# Nanobody Recognition of a Helical Surface on Cmr5

The target was bacterial Cmr5, a protein associated with the type III-B CRISPR (RAMP) module.

Target sequence: MSTTESVAKTLDQRRAHHAWHAVQNAKNGVGPHKNQDPKKFGGQARKLPVRIMASGLGQALAFLKAKGYAPGLLIELADWVLDKRHNPESQEPKPDDTALLKRIINSDADFLRRATDEALAYLQWLNRFAEAEGLTEAEGD

Starting nanobody sequence: QLQLVESGGGLVQAGGSMRLSCAASRNIILFIMGWHRQAPGKQRELVAKIFLDHGFYADSVKGRFTISRDNTKNTVYLQMNSLKVEDTAVYYCAALDIETMQKYWGQGTQVTVSS

A model of the two together, with the target as the first chain:
Amino acid sequence: MSTTESVAKTLDQRRAHHAWHAVQNAKNGVGPHKNQDPKKFGGQARKLPVRIMASGLGQALAFLKAKGYAPGLLIELADWVLDKRHNPESQEPKPDDTALLKRIINSDADFLRRATDEALAYLQWLNRFAEAEGLTEAEGD
Amino acid sequence: QLQLVESGGGLVQAGGSMRLSCAASRNIILFIMGWHRQAPGKQRELVAKIFLDHGFYADSVKGRFTISRDNTKNTVYLQMNSLKVEDTAVYYCAALDIETMQKYWGQGTQVTVSS
């Protein structure tokens, strides 16, 4: 147990911590990222905020699911937004790659607004770590 | 704007242990901190990296090396156990400012493992 961890973490630090692990898992092809190209994870993560701003969170997630390149990205985002944001010590398995989209479809506009804000905040950290680990595609630089 | 100073290197027998320290000139909480090493004639390689309280390691050092940090002292450590001759290298502390993507390097400290 780390005493510095229990004293110091704000919500934004917890976003960063989760995103750090997600990117390392993607780079190493472990867990929800098995048999996936880390560069596809990084490329889709970079494009996702623009798609959210253009078409809304639900359509952006549906588009990402349809591409099939980075199921791990959908899973990590769902894990943060639906569980780990609220439950820092949760031992629950990560949700599947449709969970966040299903929750959006079955929830109200207030949930959609909050989930959108949180997804965008999380993706800022995720994209910084993906860039730091060299997971972004060379295109569009 | 960030200075890194390594210490703790030197000569050690195979099987021995050594701890490297990297003192930073300011707060490092929003930095990815790391240790890299370069043996003569080889490319610099990542040894370990840490963000907040969780580190990741190169396969060649897993189980033998531990990266840690003390935020009150702005210091990062590399505990090296079960040292092998192939661990001989100059070890560099590195910091990446995750907000600006600016990278900083220390001057390096020599670690020599004798058989």

Residues are numbered sequentially along each chain, without an antibody numbering scheme. All structures and binding outcomes came from computation, and none was measured.

The site was mostly helical. Target Ala16, Trp20, Trp125, Phe129 and Ala132 offered nonpolar surface, accompanied by the polar Lys9, His17, His21, Gln24 and Glu133. The starting nanobody gathered Ile32 of CDR1 and Lys49, Phe51 and Phe56 of CDR2 around target Trp20. Binder residues 52 to 54 faced target Lys9 and the two histidines, while CDR3 lay along the target stretch from Trp125 to Ala132. Each mutant was built from, and compared with, the best design up to that point, called the working design.

## 1. F56Y

The F56Y mutant was predicted to outperform the starting nanobody as a binder of Cmr5. Binder Phe56 had rested against target Trp20, His21 and Gln24. Tyrosine preserved those contacts and added a hydrogen bond to His21, suggesting that a ring with a polar tip suited this partly aromatic, partly polar patch. F56Y entered the working design.

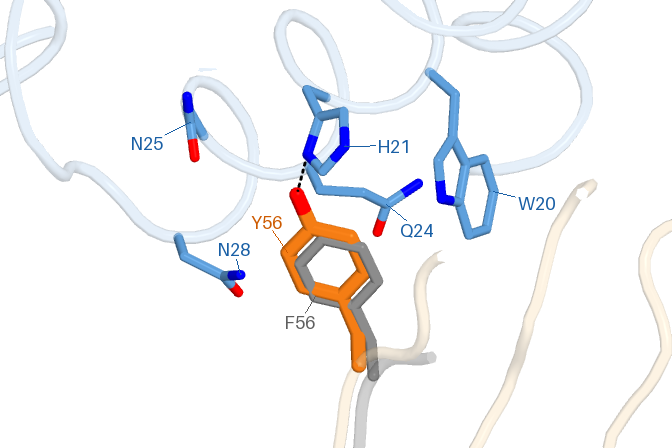
F56Y, with the old side chain in gray, the new one in orange, and target residues including Trp20, His21 and Gln24 in blue. These views use one predicted model apiece and draw its polar contacts as dashes; only those that persist from model to model count as bonds in the text.

## 2. L52I

With L52I, predicted binding weakened. Both isomers touched target His17, but nearby binder His54 lost its backbone hydrogen bond to target Trp20. Branching closer to the main chain may have disturbed the fit of CDR2. Leu52 was retained.

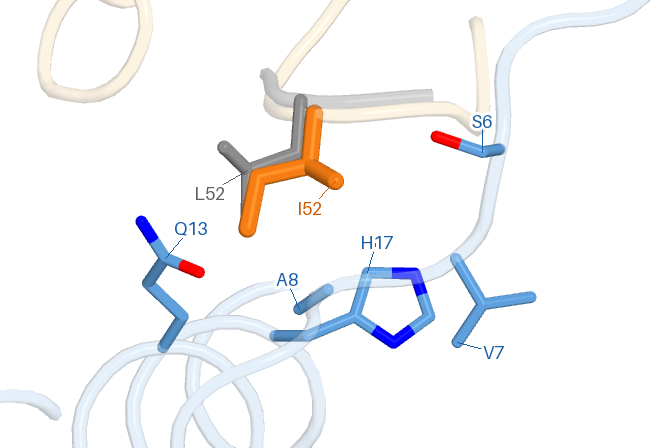
L52I near target Gln13 and His17.

## 3. H54S

H54S made modelled binding stronger. Binder His54 had leaned on target His21, whereas serine formed hydrogen bonds to both His17 and His21 and kept the backbone bond to Trp20. Its short side chain probably placed a hydroxyl within reach of both target histidines without crowding them. H54S was carried forward.

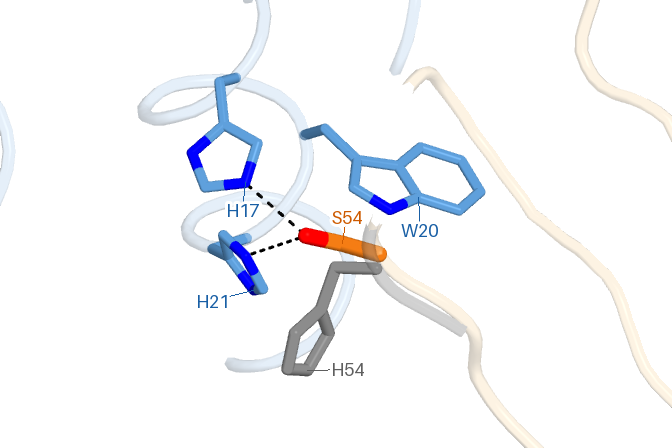
H54S beside target His17, Trp20 and His21.

## 4. L52N and S54Q

For the L52N and S54Q double mutant, computed affinity declined. Binder Leu52 had lain against target Lys9 and His17, which asparagine only grazed. Binder Gln54 contacted target Trp20 and His21 and kept the backbone bond, but lacked serine's hydrogen bonds to the histidines. Either loss could have contributed, and neither mutation was kept.

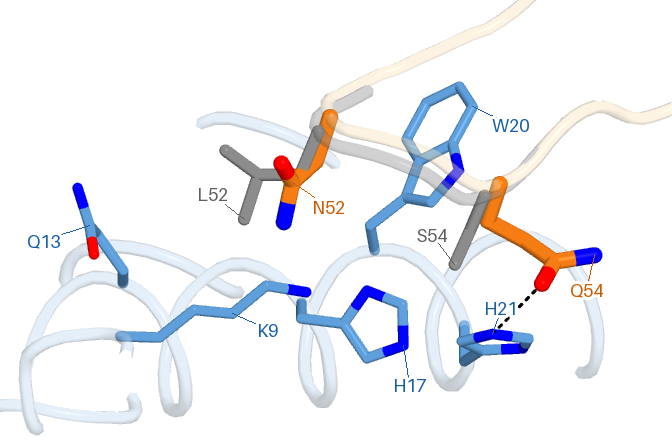
L52N and S54Q with target Lys9, His17, Trp20 and His21.

## 5. Y56N

Against the Y56N mutant, the working design was predicted to be much the better binder. Asparagine only brushed target Gln24 and Asn28, giving up tyrosine's packing against Trp20, His21 and Gln24 and its hydrogen bond to His21. A short polar group apparently could not stand in for the ring, and Tyr56 stayed.

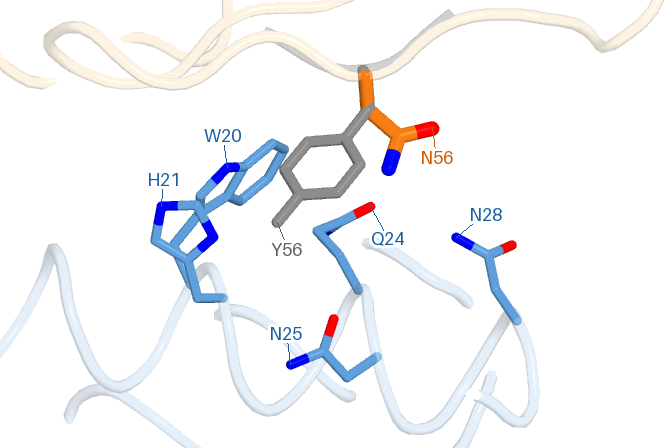
Y56N with target Trp20, His21, Gln24 and Asn28.

## 6. F51M and D53Y

With F51M and D53Y together, predicted binding weakened sharply. Binder Phe51 had nestled against target Ala16, Trp20 and Phe129, while binder Asp53 made a salt bridge to Lys9 and a hydrogen bond to His17. The mutant could not be placed reliably on Cmr5, so its contacts were unknown. Losing the ring at 51, the charge at 53, or both may have mattered. The pair was discarded.

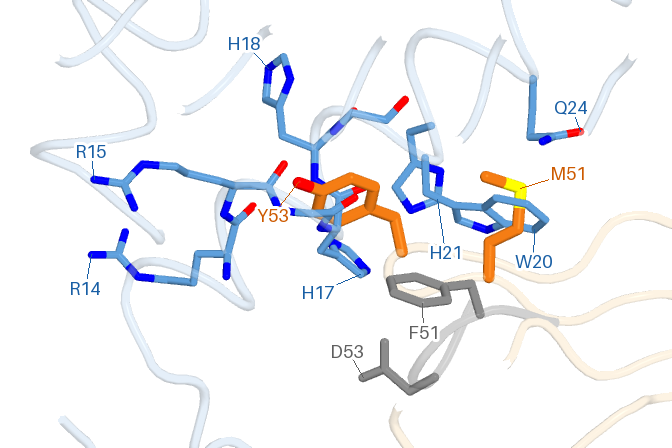
F51M and D53Y laid onto the earlier design's pose, near target Ala16, His17 and Trp20.

## 7. F51A and Y56G

F51A and Y56G made computed binding far weaker, and no dependable bound structure emerged. The mutations removed two binder rings that had touched target Trp20, presumably leaving much of that surface uncovered. Their individual costs could not be separated, and both rings were retained.

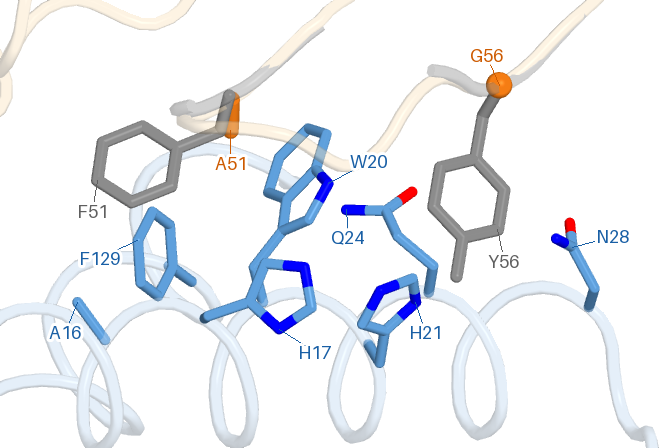
F51A and Y56G superimposed on the earlier design's pose, with target Ala16, Trp20, His21 and Phe129.

## 8. Y56I

For the Y56I mutant, predicted affinity fell steeply. Isoleucine still reached target Trp20 and Gln24 but lost both the packing and the hydrogen bond with His21. Binder Ser54 also lost its backbone bond to Trp20. Hydrophobicity without tyrosine's reach seemed insufficient, and the working design was unchanged.

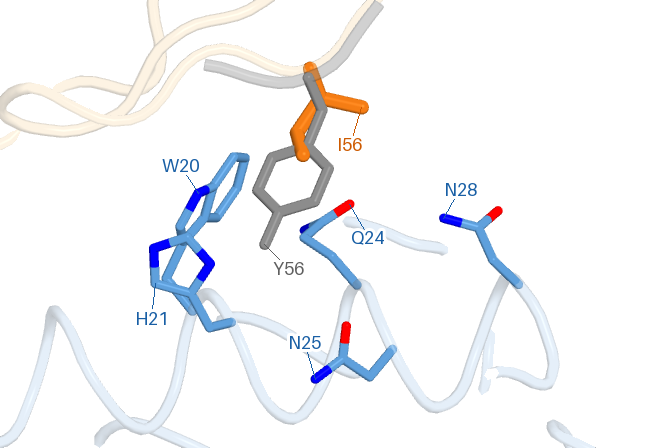
Y56I facing target Trp20, His21 and Gln24.

## 9. D53E and I98L

The mutant carrying D53E and I98L was predicted to bind better than the working design. Binder Glu53 preserved the salt bridge to target Lys9 and lay against His17, to which aspartate had hydrogen-bonded. Binder Ser54 also gained packing against His17. In CDR3, Leu98 kept isoleucine's contacts with target Trp125 and Phe129, although both this position and binder Met101 lost contact with Arg128.

A closer fit around His17 may have helped, but this mixed exchange did not clearly explain the gain, and neither mutation was tested alone. Both joined the working design.

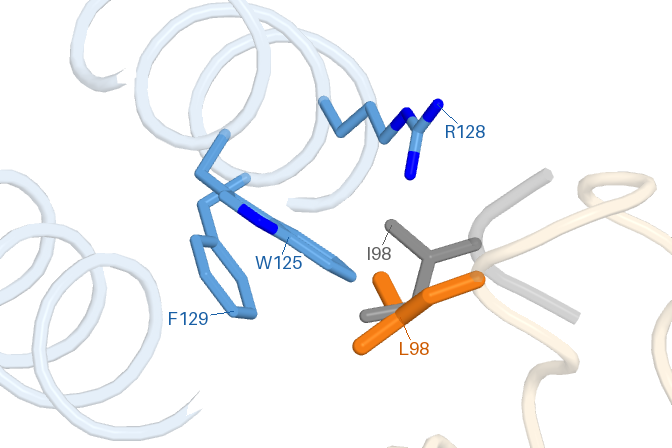
I98L beside target Trp125, Arg128 and Phe129.

## 10. Y56H

With Y56H, modelled binding weakened greatly. Histidine touched target Trp20 and Gln24 but no longer engaged His21, and binder Ser54 lost its His17 packing and its backbone bond to Trp20. Aromaticity alone thus appeared inadequate: of the residues tried here, only phenylalanine and tyrosine had been seen to span Trp20 and His21. Tyr56 remained.

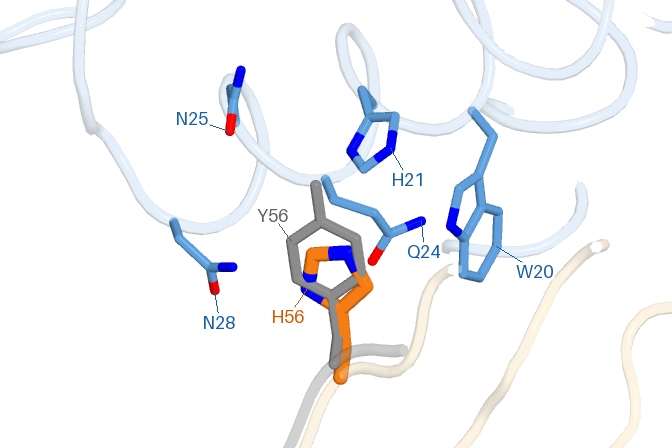
Y56H next to target Trp20, His21 and Gln24.

## 11. I50L and S54Y

I50L and S54Y made predicted binding much weaker. Binder Ile50 had scarcely met target Trp20, and leucine found no consistent partner. Binder Tyr54 contacted target Lys9 and His17 and hydrogen-bonded to Lys9, but serine's bonds to His17, His21 and Trp20 disappeared. Binder Leu52 also lost its hold on target Lys9, Gln13 and His17, as though displaced by the new ring.

Added contacts from binder Phe51 to target Trp125 and binder Met101 to target Arg128 evidently did not compensate. Neither mutation was adopted.

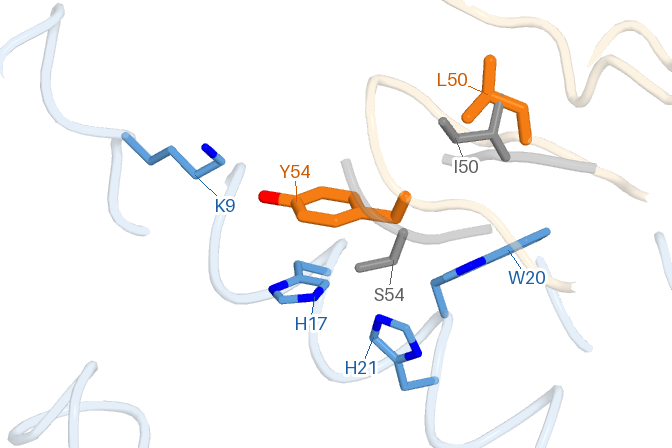
I50L and S54Y with target Lys9, His17, Trp20 and His21.

## 12. I32V

For the I32V mutant, computed affinity dropped. Valine kept the CDR1 contacts with target Trp20 and Phe129. Elsewhere, binder Ser54 lost its backbone bond to Trp20, while binder Met101 regained target Arg128. The smaller side chain may have filled the space beside the two target rings less fully, though the contacts did not establish this. Ile32 was kept.

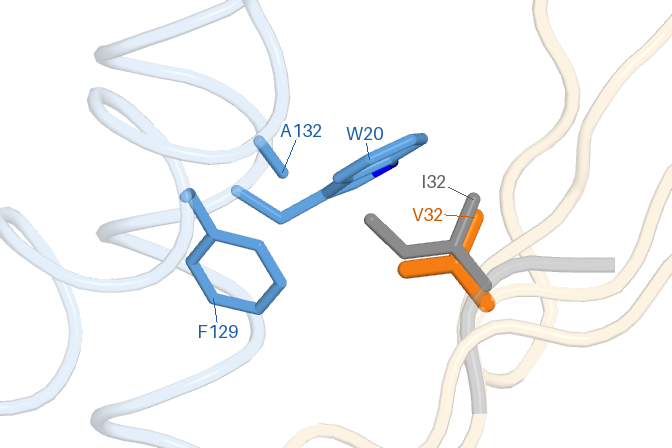
I32V near target Trp20, Phe129 and Ala132.

## 13. S54Y

Compared with the S54Y single mutant, the working design was expected to bind far better. The mutant's placement was too uncertain to show what replaced serine's hydrogen bonds to target His17, His21 and Trp20. Tyrosine was nevertheless unfavorable without I50L, consistent with a preference for a small residue at 54. Ser54 stayed.

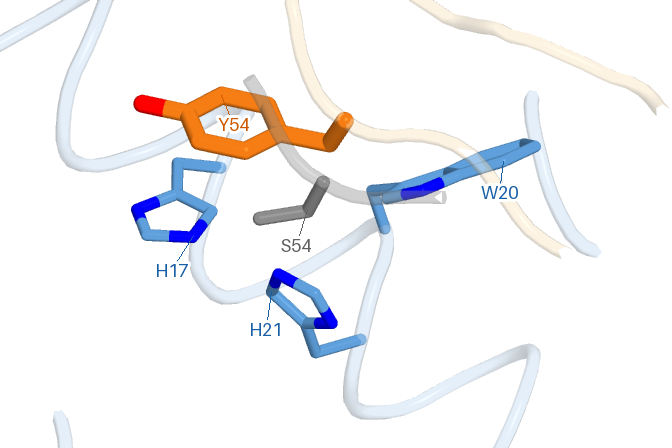
S54Y with target His17, Trp20 and His21.

## 14. F51W and E53I

With F51W and E53I, predicted binding fell sharply. Binder Trp51 kept target Trp20 and Phe129 but exchanged Ala16 for Trp125. Binder Ile53 lost the salt bridge and the His17 contact, hardly reaching target Lys9. Binder Leu52 and Ser54 also lost some packing, although Met101 regained target Arg128. The larger ring, the missing charge, or both may have unsettled CDR2. The pair was rejected.

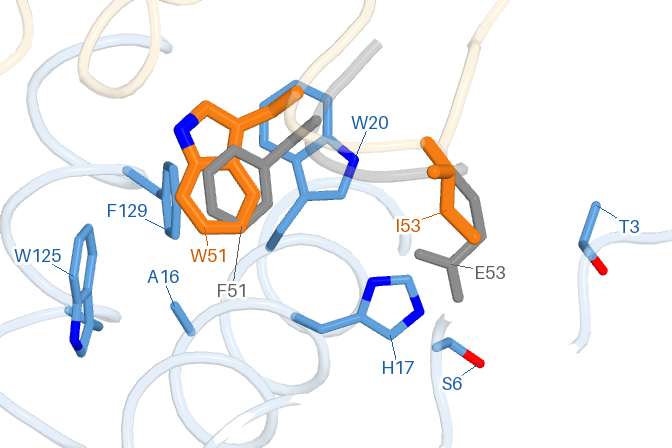
F51W and E53I among target Ala16, His17, Trp20, Trp125 and Phe129.

## 15. F51H and M101N

F51H and M101N made modelled binding far weaker. Binder Phe51 had covered target Ala16, Trp20 and Phe129, and binder Met101 had rested on target Glu131 and Ala132. More polar side chains plausibly suited these packing roles less well, but the mutant gave no reliable complex, and the two effects could not be separated. Neither mutation was retained.

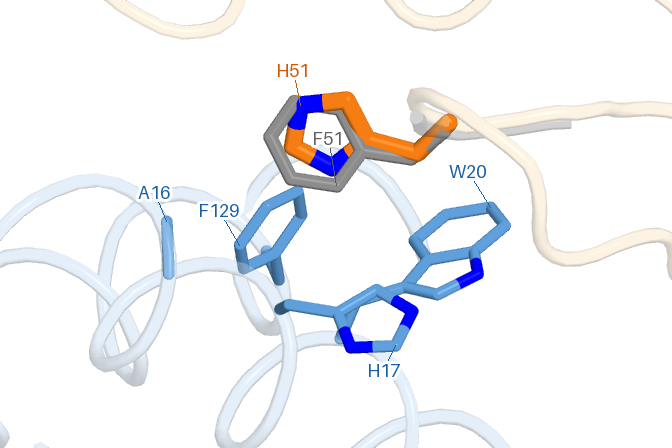
F51H laid onto the earlier design's pose, with target Ala16, His17, Trp20 and Phe129.

## The resulting design

The best design overall was mutant 9, which carried D53E, H54S, F56Y and I98L. It was predicted to bind far better than the starting nanobody, and its interface was modelled with confidence.

Final nanobody sequence: QLQLVESGGGLVQAGGSMRLSCAASRNIILFIMGWHRQAPGKQRELVAKIFLESGYYADSVKGRFTISRDNTKNTVYLQMNSLKVEDTAVYYCAALDLETMQKYWGQGTQVTVSS

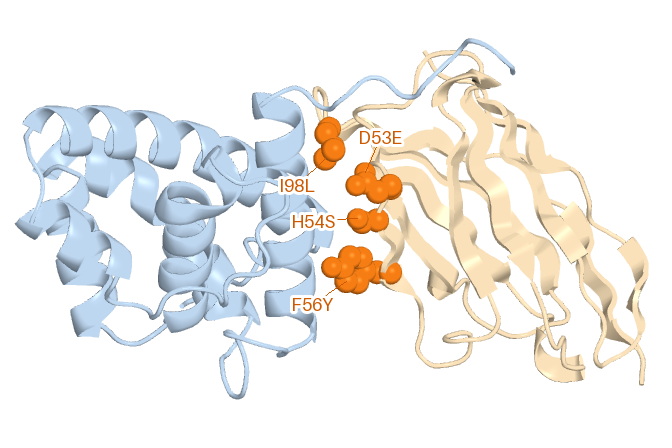
The final complex, with Cmr5 in pale blue, the nanobody in pale orange and side chains that differ from the start as orange spheres.

## What the predictions favored

CDR2 carried most of the interface, centered on target Trp20. The clearest preferences were for binder Tyr56, a long aromatic side chain able to hydrogen-bond to target His21, and binder Ser54, small and polar beside target His17 and His21. Aliphatic shape also counted, with leucine favored over isoleucine at binder position 52 and isoleucine over valine at 32.

Paired mutations gave less direct support for binder Phe51 on the nonpolar patch and an acidic residue at 53 opposite target Lys9. Binder Leu98, against target Trp125 and Phe129, was favored in combination with Glu53. Binder Lys49, which bonded to target Gln24 and Glu133, was never varied.

The predictions argued against shorter side chains at 56 and bulky ones at 54. They also suggested caution in replacing Phe51 or removing the charge at 53, since every mutant that did either was computed to bind far more weakly.